Stepwise redesign of a nanobody against a Helicobacter DUF7768 domain

The target is a DUF7768 domain-containing protein from Helicobacter, possibly one domain of a longer chain: MEEPKLICYVASPVKNILELENYTPKAWQRVMDMAESGCREVKERGYIPLSPVLLFAKVYCEEKQREEALKDGLALLAKCHCFYEVKSAYKSEGVAKEREVAIDLGLALLN
The binder is a nanobody, numbered sequentially along the chain shown rather than by an antibody scheme, and it starts as: EVQLVESGGGLVQAGGSLRLSCVASGISSSGFNAAWYRQPPGNERDWVATIYGDTLKYADSVKGRFTVSRDNAKNTLYLQMNSLEPEDTATYYCWDFHSEIWGQGTLVTVSS

Predicted starting complex, target first:
Amino acid sequence: MEEPKLICYVASPVKNILELENYTPKAWQRVMDMAESGCREVKERGYIPLSPVLLFAKVYCEEKQREEALKDGLALLAKCHCFYEVKSAYKSEGVAKEREVAIDLGLALLN
Amino acid sequence: EVQLVESGGGLVQAGGSLRLSCVASGISSSGFNAAWYRQPPGNERDWVATIYGDTLKYADSVKGRFTVSRDNAKNTLYLQMNSLEPEDTATYYCWDFHSEIWGQGTLVTVSS
Repeated sequence: MEEPKLICYVASPVKNILELENYTPKAWQRVMDMAESGCREVKERGYIPLSPVLLFAKVYCEEKQREEALKDGLALLAKCHCFYEVKSAYKSEGVAKEREVAIDLGLALLN
Repeated sequence: EVQLVESGGGLVQAGGSLRLSCVASGISSSGFNAAWYRQPPGNERDWVATIYGDTLKYADSVKGRFTVSRDNAKNTLYLQMNSLEPEDTATYYCWDFHSEIWGQGTLVTVSS
């Protein structure tokens, strides 16, 4: 039997993009594209990508379930082995917090 | 399977009003995050308005004239269009953020 691949948490910006671009469908597509691009990079490196953006964005209503989504996202991060941050020009406080938690948990930083 | 059906389009004189509806089916959650787009004849689709959670956003060309709202009990999105101008002539589409599915559109024609 082959050993299971390690799981890598893929962090990427969401709210900063949506706010700057007026919550348009095009802004939403950019959010999803960045998360997908990060997942493809992590997959090409031989890891199982786990993006809270791709996983949660269509299930959690941001306004009604924001705190629950943040808590569940951190719980998923704690189950991952590695952390990968998608490079972008957007300054994201959410990604910065995820990075700090990943460091505190001792995850391997892929970048 | 999510489906979106727009309605309420028609012919109206400049200065008039119309209210468009977008009814969603196959949605398992209460309420949905959505946007209105329009496609003028022979042109690309242009963004009109968005409702996302409690956030409302409008294109500059429609601010003050159009209002987006939602009835979660009916899974219905509305676009109230006032002070219509011939430039508002287009097929109007709704788009659901969660399913990323477009409706089939409803035609609005504004005569001068």
The structures and the binding outcomes described here are all computed predictions, and only experiments could confirm them.

Step 1 combines three mutations, S30->A in CDR1 with T50->R and Y52->F in CDR2, and ranks worse than the starting design, which remains the parent. In the parent, the T50 side chain hydrogen-bonds to the backbone of target Y23 and Y52 rests against the same residue, while S30 only grazes target K64. With the mutations, the model no longer places the binder confidently. A likely reason is that R50 is too long and too charged for the small space T50 fills beside Y23, though the three changes are not separated.

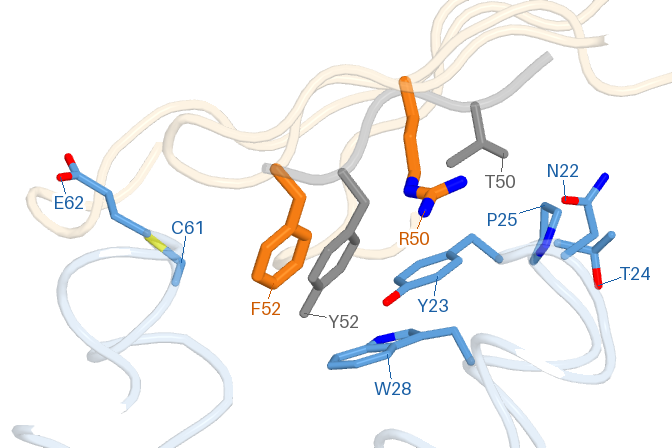
Close-up of T50->R and Y52->F, with the old side chains in gray, the new ones in orange and target residues including N22, Y23, P25 and W28 in blue. In every panel, a dashed line is a polar contact in that particular model; the text follows the consensus of the predictions, so the two can differ.

Step 2 takes S30->R in CDR1, Y52->D in CDR2 and F97->N in CDR3, and it too is a poorer predicted binder than the parent, which is kept. F97 lies against target Y23, T24 and W28, and its backbone hydrogen-bonds to W28; Y52 covers Y23. The variant has no reliable predicted placement. Two aromatic side chains give way to smaller polar ones against a largely aromatic patch, which probably costs hydrophobic contact.

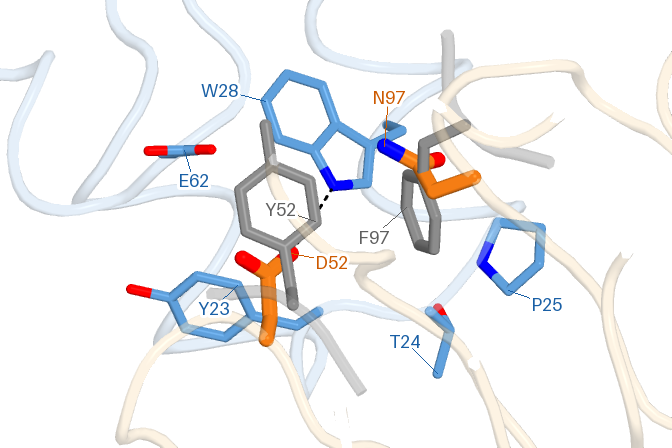
Close-up of Y52->D and F97->N, with target residues Y23, T24, P25, W28 and E62.

Step 3 changes three neighbors in CDR2, T50->S, Y52->R and G53->R, and is less likely to bind than the parent, by the model. The parent therefore stands. T50 and Y52 both meet target Y23, and G53 sits lightly beside target E63. Arginines might be expected to welcome that acidic residue, yet the predicted pose loses its confidence. Replacing Y52 removes an aromatic ring from Y23, which may matter more, but the contacts cannot say which mutation does the harm.

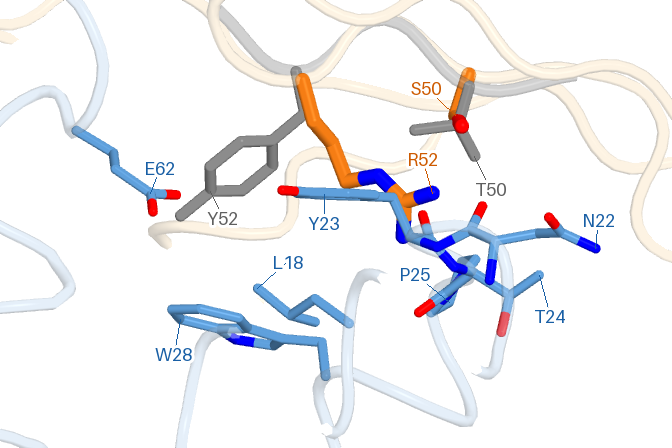
Close-up of T50->S and Y52->R, with the variant laid onto the earlier design's pose and target residues including L18, Y23, W28 and E62.

Step 4 stays in CDR2 with Y52->S, G53->R and K57->M, and ranks level with the parent, so nothing is carried forward. Here the binder is modelled in a different place. S52 now touches target H81, M57 touches target P4, and the R53 side chain hydrogen-bonds to the backbones of target A78, C80 and L105 while lying against G106 and L107. The contacts of Y52 and K57 with Y23, and of K57 with N22, are gone. Because the whole pose moves, this result says little about what each position needs at the original site.

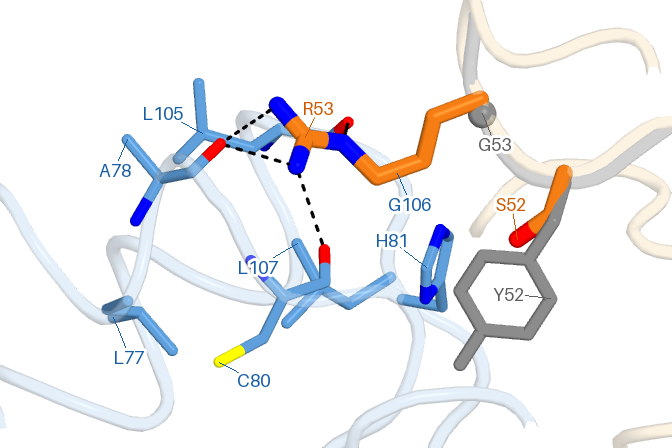
Close-up of Y52->S and G53->R, with the old binder laid onto the new pose and target residues including A78, C80, H81 and L105.

Step 5 brings together Y52->F and D54->N in CDR2 and E100->Q in CDR3, and ranks worse, leaving the parent unchanged. In the parent, E100 forms a salt bridge with target K58 and hydrogen-bonds to W28, whereas D54 sits near target E63, a pairing of like charges. D54->N relieves that repulsion, but E100->Q gives up the charge that pairs with K58. That loss may outweigh the relief; with no confident pose to inspect, this remains a guess.

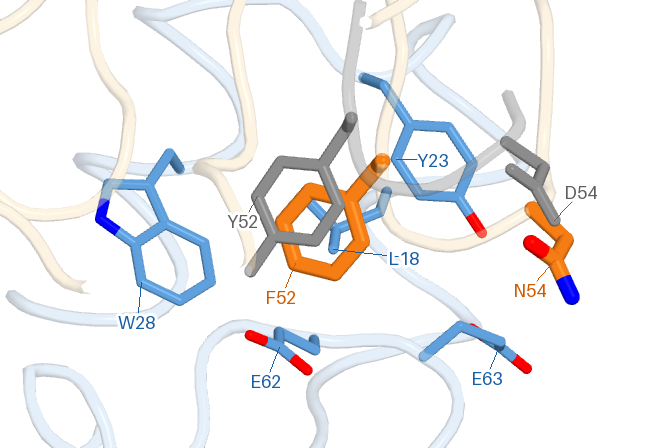
Close-up of Y52->F and D54->N, with target residues L18, Y23, W28, E62 and E63.

Step 6 pairs N33->K in CDR1 with K57->T in CDR2. It is a better predicted binder than the parent and becomes the new one. N33 has no lasting contact before the change, and K33 now grazes target Y60 and C61. At 57, the lysine lies along target N22 and Y23; the shorter threonine keeps N22 and adds a side-chain hydrogen bond to its backbone. Elsewhere D54 now touches E63, and E100 no longer packs against W28. The new hydrogen bond at T57 plausibly helps, but the two mutations are not tested apart.

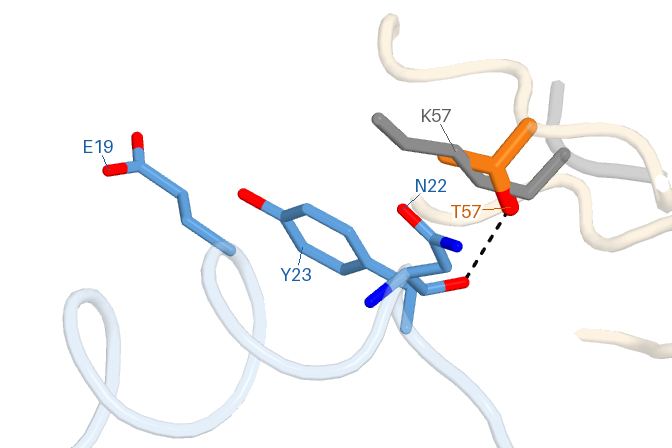
Close-up of K57->T, with target residues E19, N22 and Y23.

Step 7 introduces G31->F in CDR1 with D54->S and T57->K in CDR2, and ranks worse than the parent, which holds its place. T57->K restores the starting lysine and so removes the threonine that hydrogen-bonds to the N22 backbone. G31 lightly touches target C61 and E62, where a phenylalanine is far bulkier. D54->S takes away a negative charge close to E63. The confident pose disappears, perhaps because F31 is too large for its surroundings, but the loss cannot be assigned to any one change.

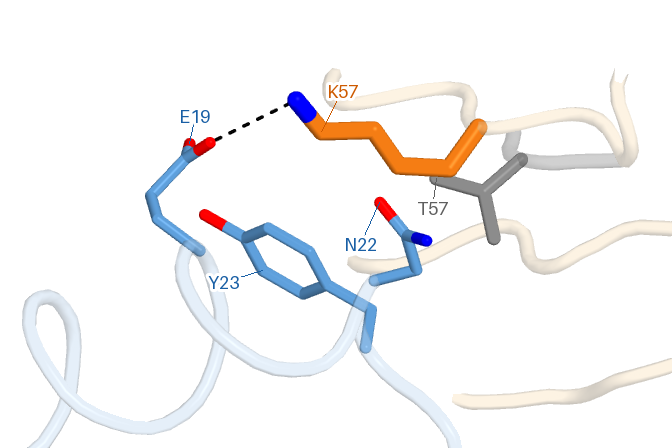
Close-up of T57->K, with target residues E19, N22 and Y23.

Step 8 joins F32->E in CDR1 to D54->S and T55->I in CDR2, and ranks far better than the parent. All three mutations are carried forward. D54 had faced E63 with a like charge; S54 instead hydrogen-bonds to E63 through both its side chain and its backbone. I55 keeps the contact with Y23 and extends it to E63, and E32 comes near target C61 and K64. K33, itself unchanged, now forms a salt bridge with target E62 and hydrogen-bonds to the backbones of A57 and Y60. Swapping repulsion for hydrogen bonding at 54 is a reasonable part of the explanation, though the mutations arrive together.

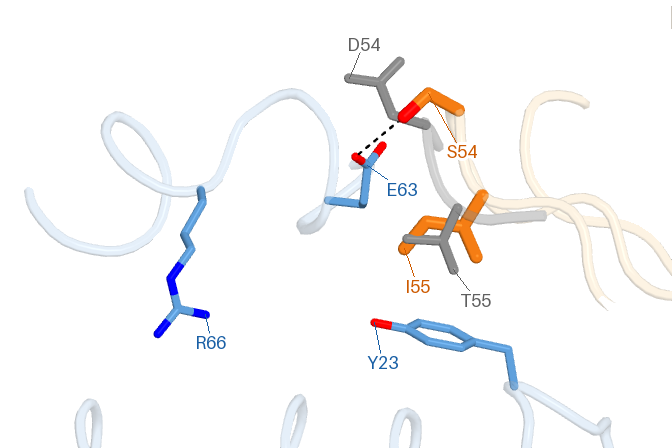
Close-up of D54->S and T55->I, with target residues Y23, E63 and R66.

Step 9 tries Y52->K in CDR2 with H98->S and E100->D in CDR3, and ranks far worse; the parent is retained. By now Y52 does more than at the start: it packs against target L18, Y23, W28 and E63 and hydrogen-bonds to E62. H98 hydrogen-bonds to the backbone of K58, while E100 only brushes W28. Lysine has a charge that could suit the nearby glutamates, but it lacks the aromatic ring that covers this mostly hydrophobic surface, and that may be why confidence in the pose collapses.

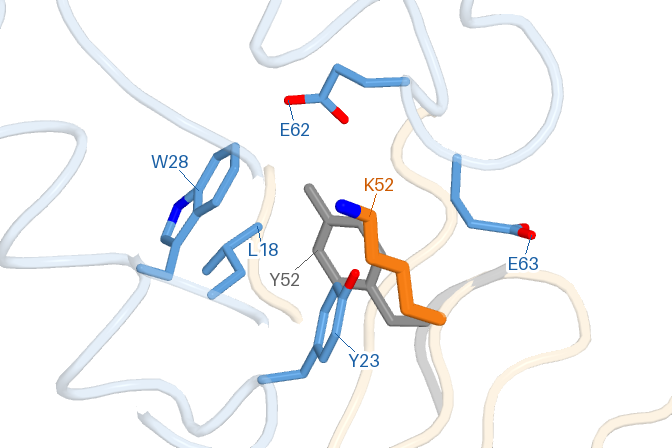
Close-up of Y52->K, with the variant laid onto the earlier design's pose and target residues L18, Y23, W28, E62 and E63.

Step 10 makes conservative-looking swaps, I55->L in CDR2 with W95->F and E100->D in CDR3, and is much less likely to bind, by the model, so the parent stays. I55 fits against Y23 and E63, and W95 lies on target P25. Leucine and phenylalanine preserve the hydrophobic character at both places, so polarity does not explain the drop. W95->F does shrink the aromatic surface facing P25, which could contribute, but the recorded contacts leave the size of the loss unexplained.

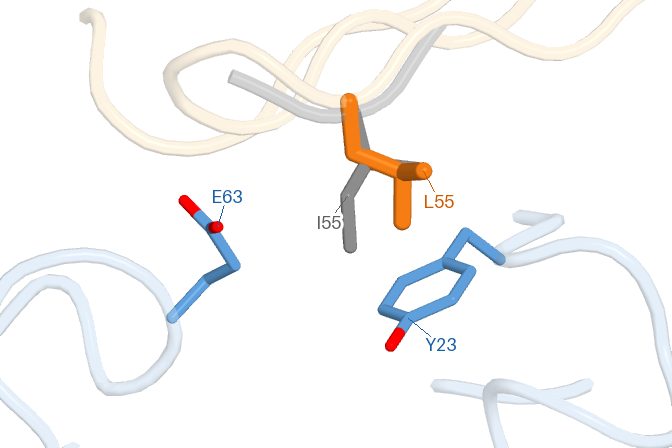
Close-up of I55->L, with the variant laid onto the earlier design's pose and target residues Y23 and E63.

Step 11 applies E32->R in CDR1 with F97->Y and H98->G in CDR3, and falls far below the parent, which is unchanged. E32 sits near target K64, so arginine sets two positive charges close together. H98->G also deletes the side chain that hydrogen-bonds to the K58 backbone, and F97->Y adds a polar hydroxyl to a ring resting on P25 and W28. The charge reversal offers the simplest explanation for the lost pose, without excluding the other two.

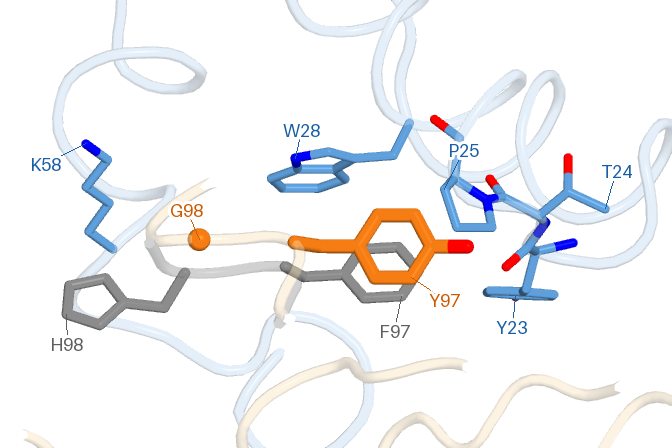
Close-up of F97->Y and H98->G, with the variant laid onto the earlier design's pose and target residues Y23, T24, P25, W28 and K58.

Step 12 tests S54->T and I55->W in CDR2 with F97->V in CDR3, and is a far poorer predicted binder than the parent, which continues. S54 hydrogen-bonds to E63, and threonine keeps the hydroxyl needed for such a bond. I55->W puts a much larger side chain against Y23 and E63, while F97->V leaves less surface to cover P25 and W28. A poor fit in size at 55, at 97 or at both is the likeliest reading.

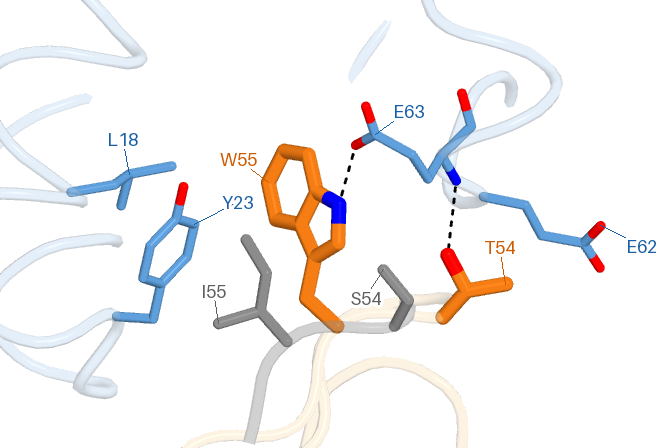
Close-up of S54->T and I55->W, with target residues L18, Y23, E62 and E63.

Step 13 carries L56->T in CDR2 with F97->L and H98->N in CDR3. It ranks better than the parent and replaces it. L97 keeps the same partners as F97, target P25 and W28. N98 still touches K58 but exchanges the hydrogen bond to its backbone for one to W28 and another to the backbone of A57. Position 56 has no lasting target contact before or after. Nearby, K33 now packs on W28, T57 reaches Y23, and W47 trades N22 for P25. The extra hydrogen bond from N98 is a plausible source of the gain, shared to an unknown degree with the other changes.

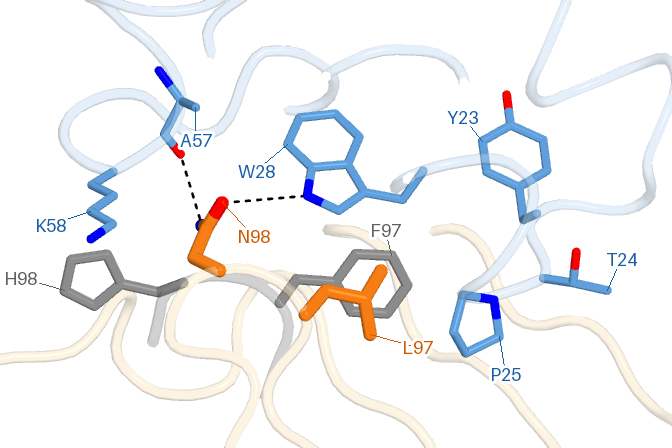
Close-up of F97->L and H98->N, with target residues Y23, T24, P25, W28, A57 and K58.

Step 14 alters K33->R and A35->L in CDR1 and I55->G in CDR2, and ranks far worse, so the parent is kept. K33 is busy here, with a salt bridge to E62, hydrogen bonds to the backbones of A57 and Y60, and packing on W28. Arginine keeps the charge, so charge alone cannot account for the result. I55->G strips away the side chain that meets Y23 and E63, and A35->L enlarges a small residue lying against P25. Either could unsettle the predicted pose.

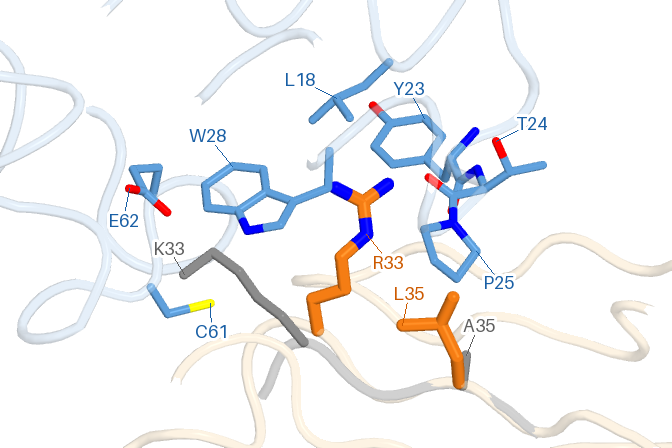
Close-up of K33->R and A35->L, with the variant laid onto the earlier design's pose and target residues including P25, W28, C61 and E62.

Step 15 makes two mild replacements, T50->S in CDR2 and W95->Y in CDR3, and ranks worse than the parent, which remains in place. This time the pose can be read. S50 keeps the hydrogen bond to the Y23 backbone, and Y95 still rests on P25. The losses lie elsewhere: E32 gives up its salt bridge with K64, and K33 its salt bridge with E62 and its hydrogen bond to the Y60 backbone. A new hydrogen bond from the backbone of binder Y58 to N22 does not seem to compensate. Losing two charge pairs fits the lower rank, though why these mutations should disturb them is unclear.

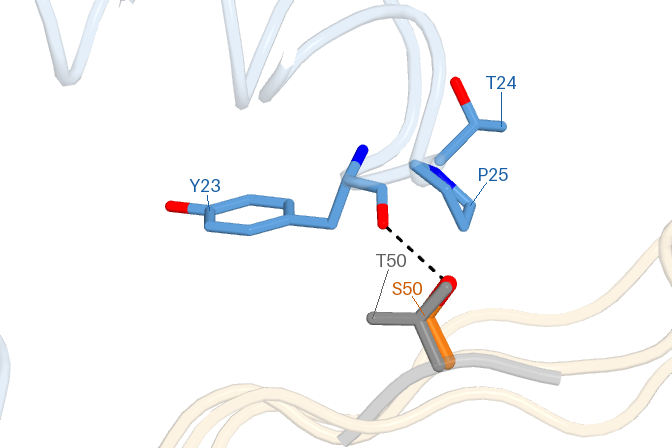
Close-up of T50->S, with target residues Y23, T24 and P25.

Step 16 sets K33->L in CDR1 beside S54->W in CDR2 and L97->T in CDR3, and is far less likely to bind than the parent, by the model; the parent stays. K33->L removes the charge that pairs with E62, S54->W removes the hydroxyl that hydrogen-bonds to E63, and L97->T trims a hydrophobic contact with P25 and W28. Each change discards something the parent uses, so the loss of a confident pose is unsurprising, even if its main cause stays hidden.

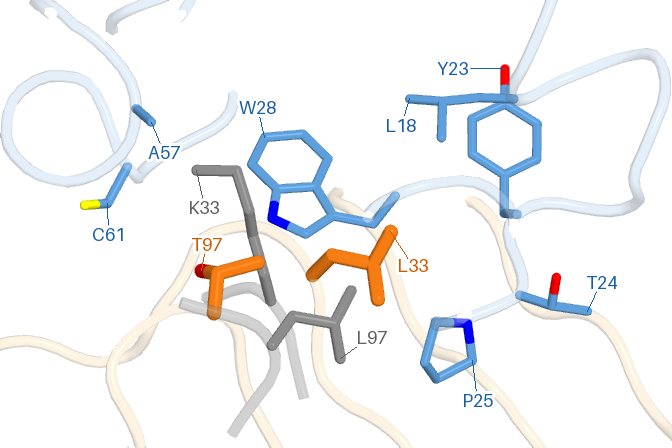
Close-up of K33->L and L97->T, with target residues including P25, W28, A57 and C61.

Step 17 rebuilds CDR2 with G53->Y, S54->M and T57->R, and ranks far worse, leaving the parent as it was. G53 lies lightly along target C61, E63 and K64. Methionine cannot replace the side-chain hydrogen bond from S54 to E63, and R57 replaces the threonine that hydrogen-bonds to the N22 backbone. Lost polar contacts, added bulk, or both may be responsible.

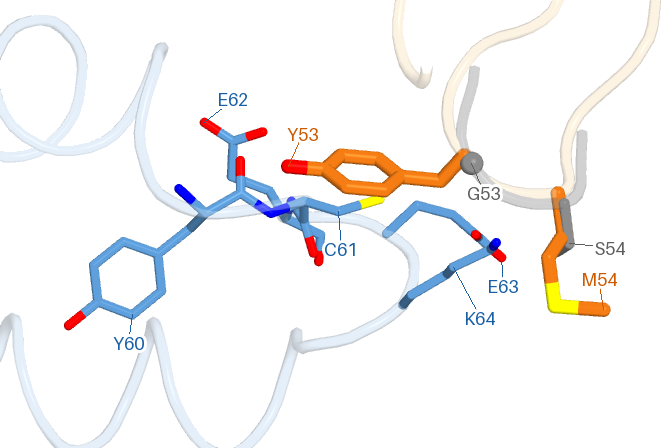
Close-up of G53->Y and S54->M, with the variant laid onto the earlier design's pose and target residues Y60, C61, E62, E63 and K64.

Step 18 changes two adjacent CDR2 residues, G53->S and I55->Y, and is a far poorer predicted binder than the parent, which is again retained. G53->S is a small change at a lightly touching position. I55->Y puts a larger, more polar side chain where isoleucine meets Y23 and E63, so it is the likelier culprit, although the pair is not separated.

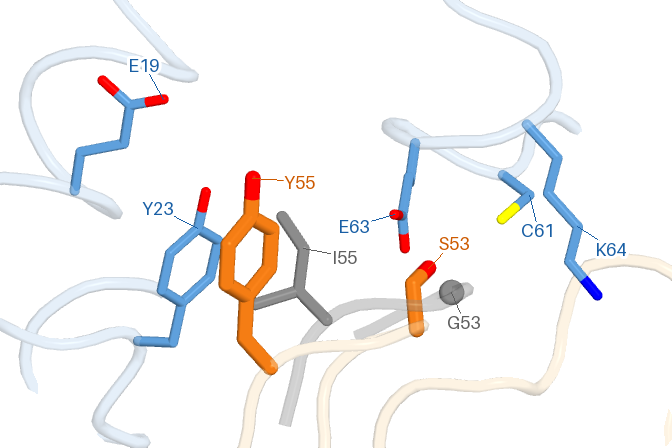
Close-up of G53->S and I55->Y, with target residues E19, Y23, C61, E63 and K64.

The best design overall is the one from step 13. It ranks far better than the starting nanobody, though its modelled interface carries only moderate confidence. Its sequence is: EVQLVESGGGLVQAGGSLRLSCVASGISSSGEKAAWYRQPPGNERDWVATIYGSITTYADSVKGRFTVSRDNAKNTLYLQMNSLEPEDTATYYCWDLNSEIWGQGTLVTVSS

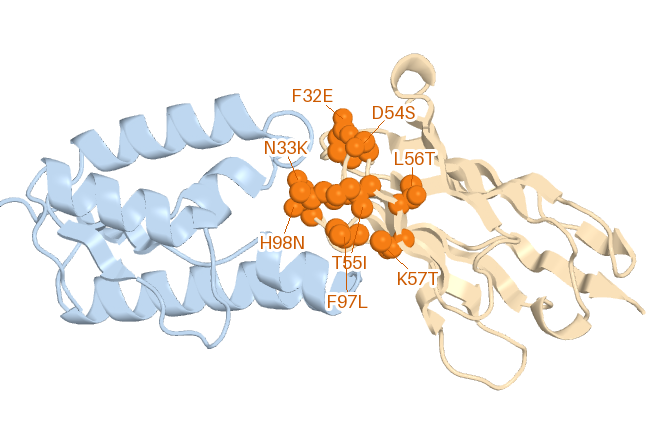
The whole final complex, with the target in pale blue, the binder in pale orange and the side chains that differ from the start as orange spheres.

Taken together, the predictions favor a binder that covers the hydrophobic patch of L18, Y23, P25 and W28 while answering the charges at E62, E63 and K64. On the patch, Y52 is the central residue, and no replacement tried there ranks above its parent. W95 and the small A35 lie on P25, and position 97 favors a hydrophobic side chain of good size: leucine is in the best design, while asparagine, valine and threonine all appear in losing combinations. Tyrosine does too, so aromaticity alone is not enough.

Around the charges, the model favors lysine at 33 for E62, glutamate at 32 for K64 and serine at 54 for E63. Small polar residues suit the edges, with T50 bonding to the Y23 backbone, T57 to the N22 backbone, and N98 to W28 and the A57 backbone. Isoleucine is the preferred choice at 55; leucine, tryptophan, tyrosine and glycine each appear in steps that rank far worse.

What to avoid, on these predictions, is an acidic side chain at 54 facing E63, a positive one at 32 near K64, and long or bulky replacements at 50, 53 and 57. Since nearly every step mixes several mutations, these are preferences rather than proven rules, and single changes at 33, 54, 55 and 97 would be the most informative to test next.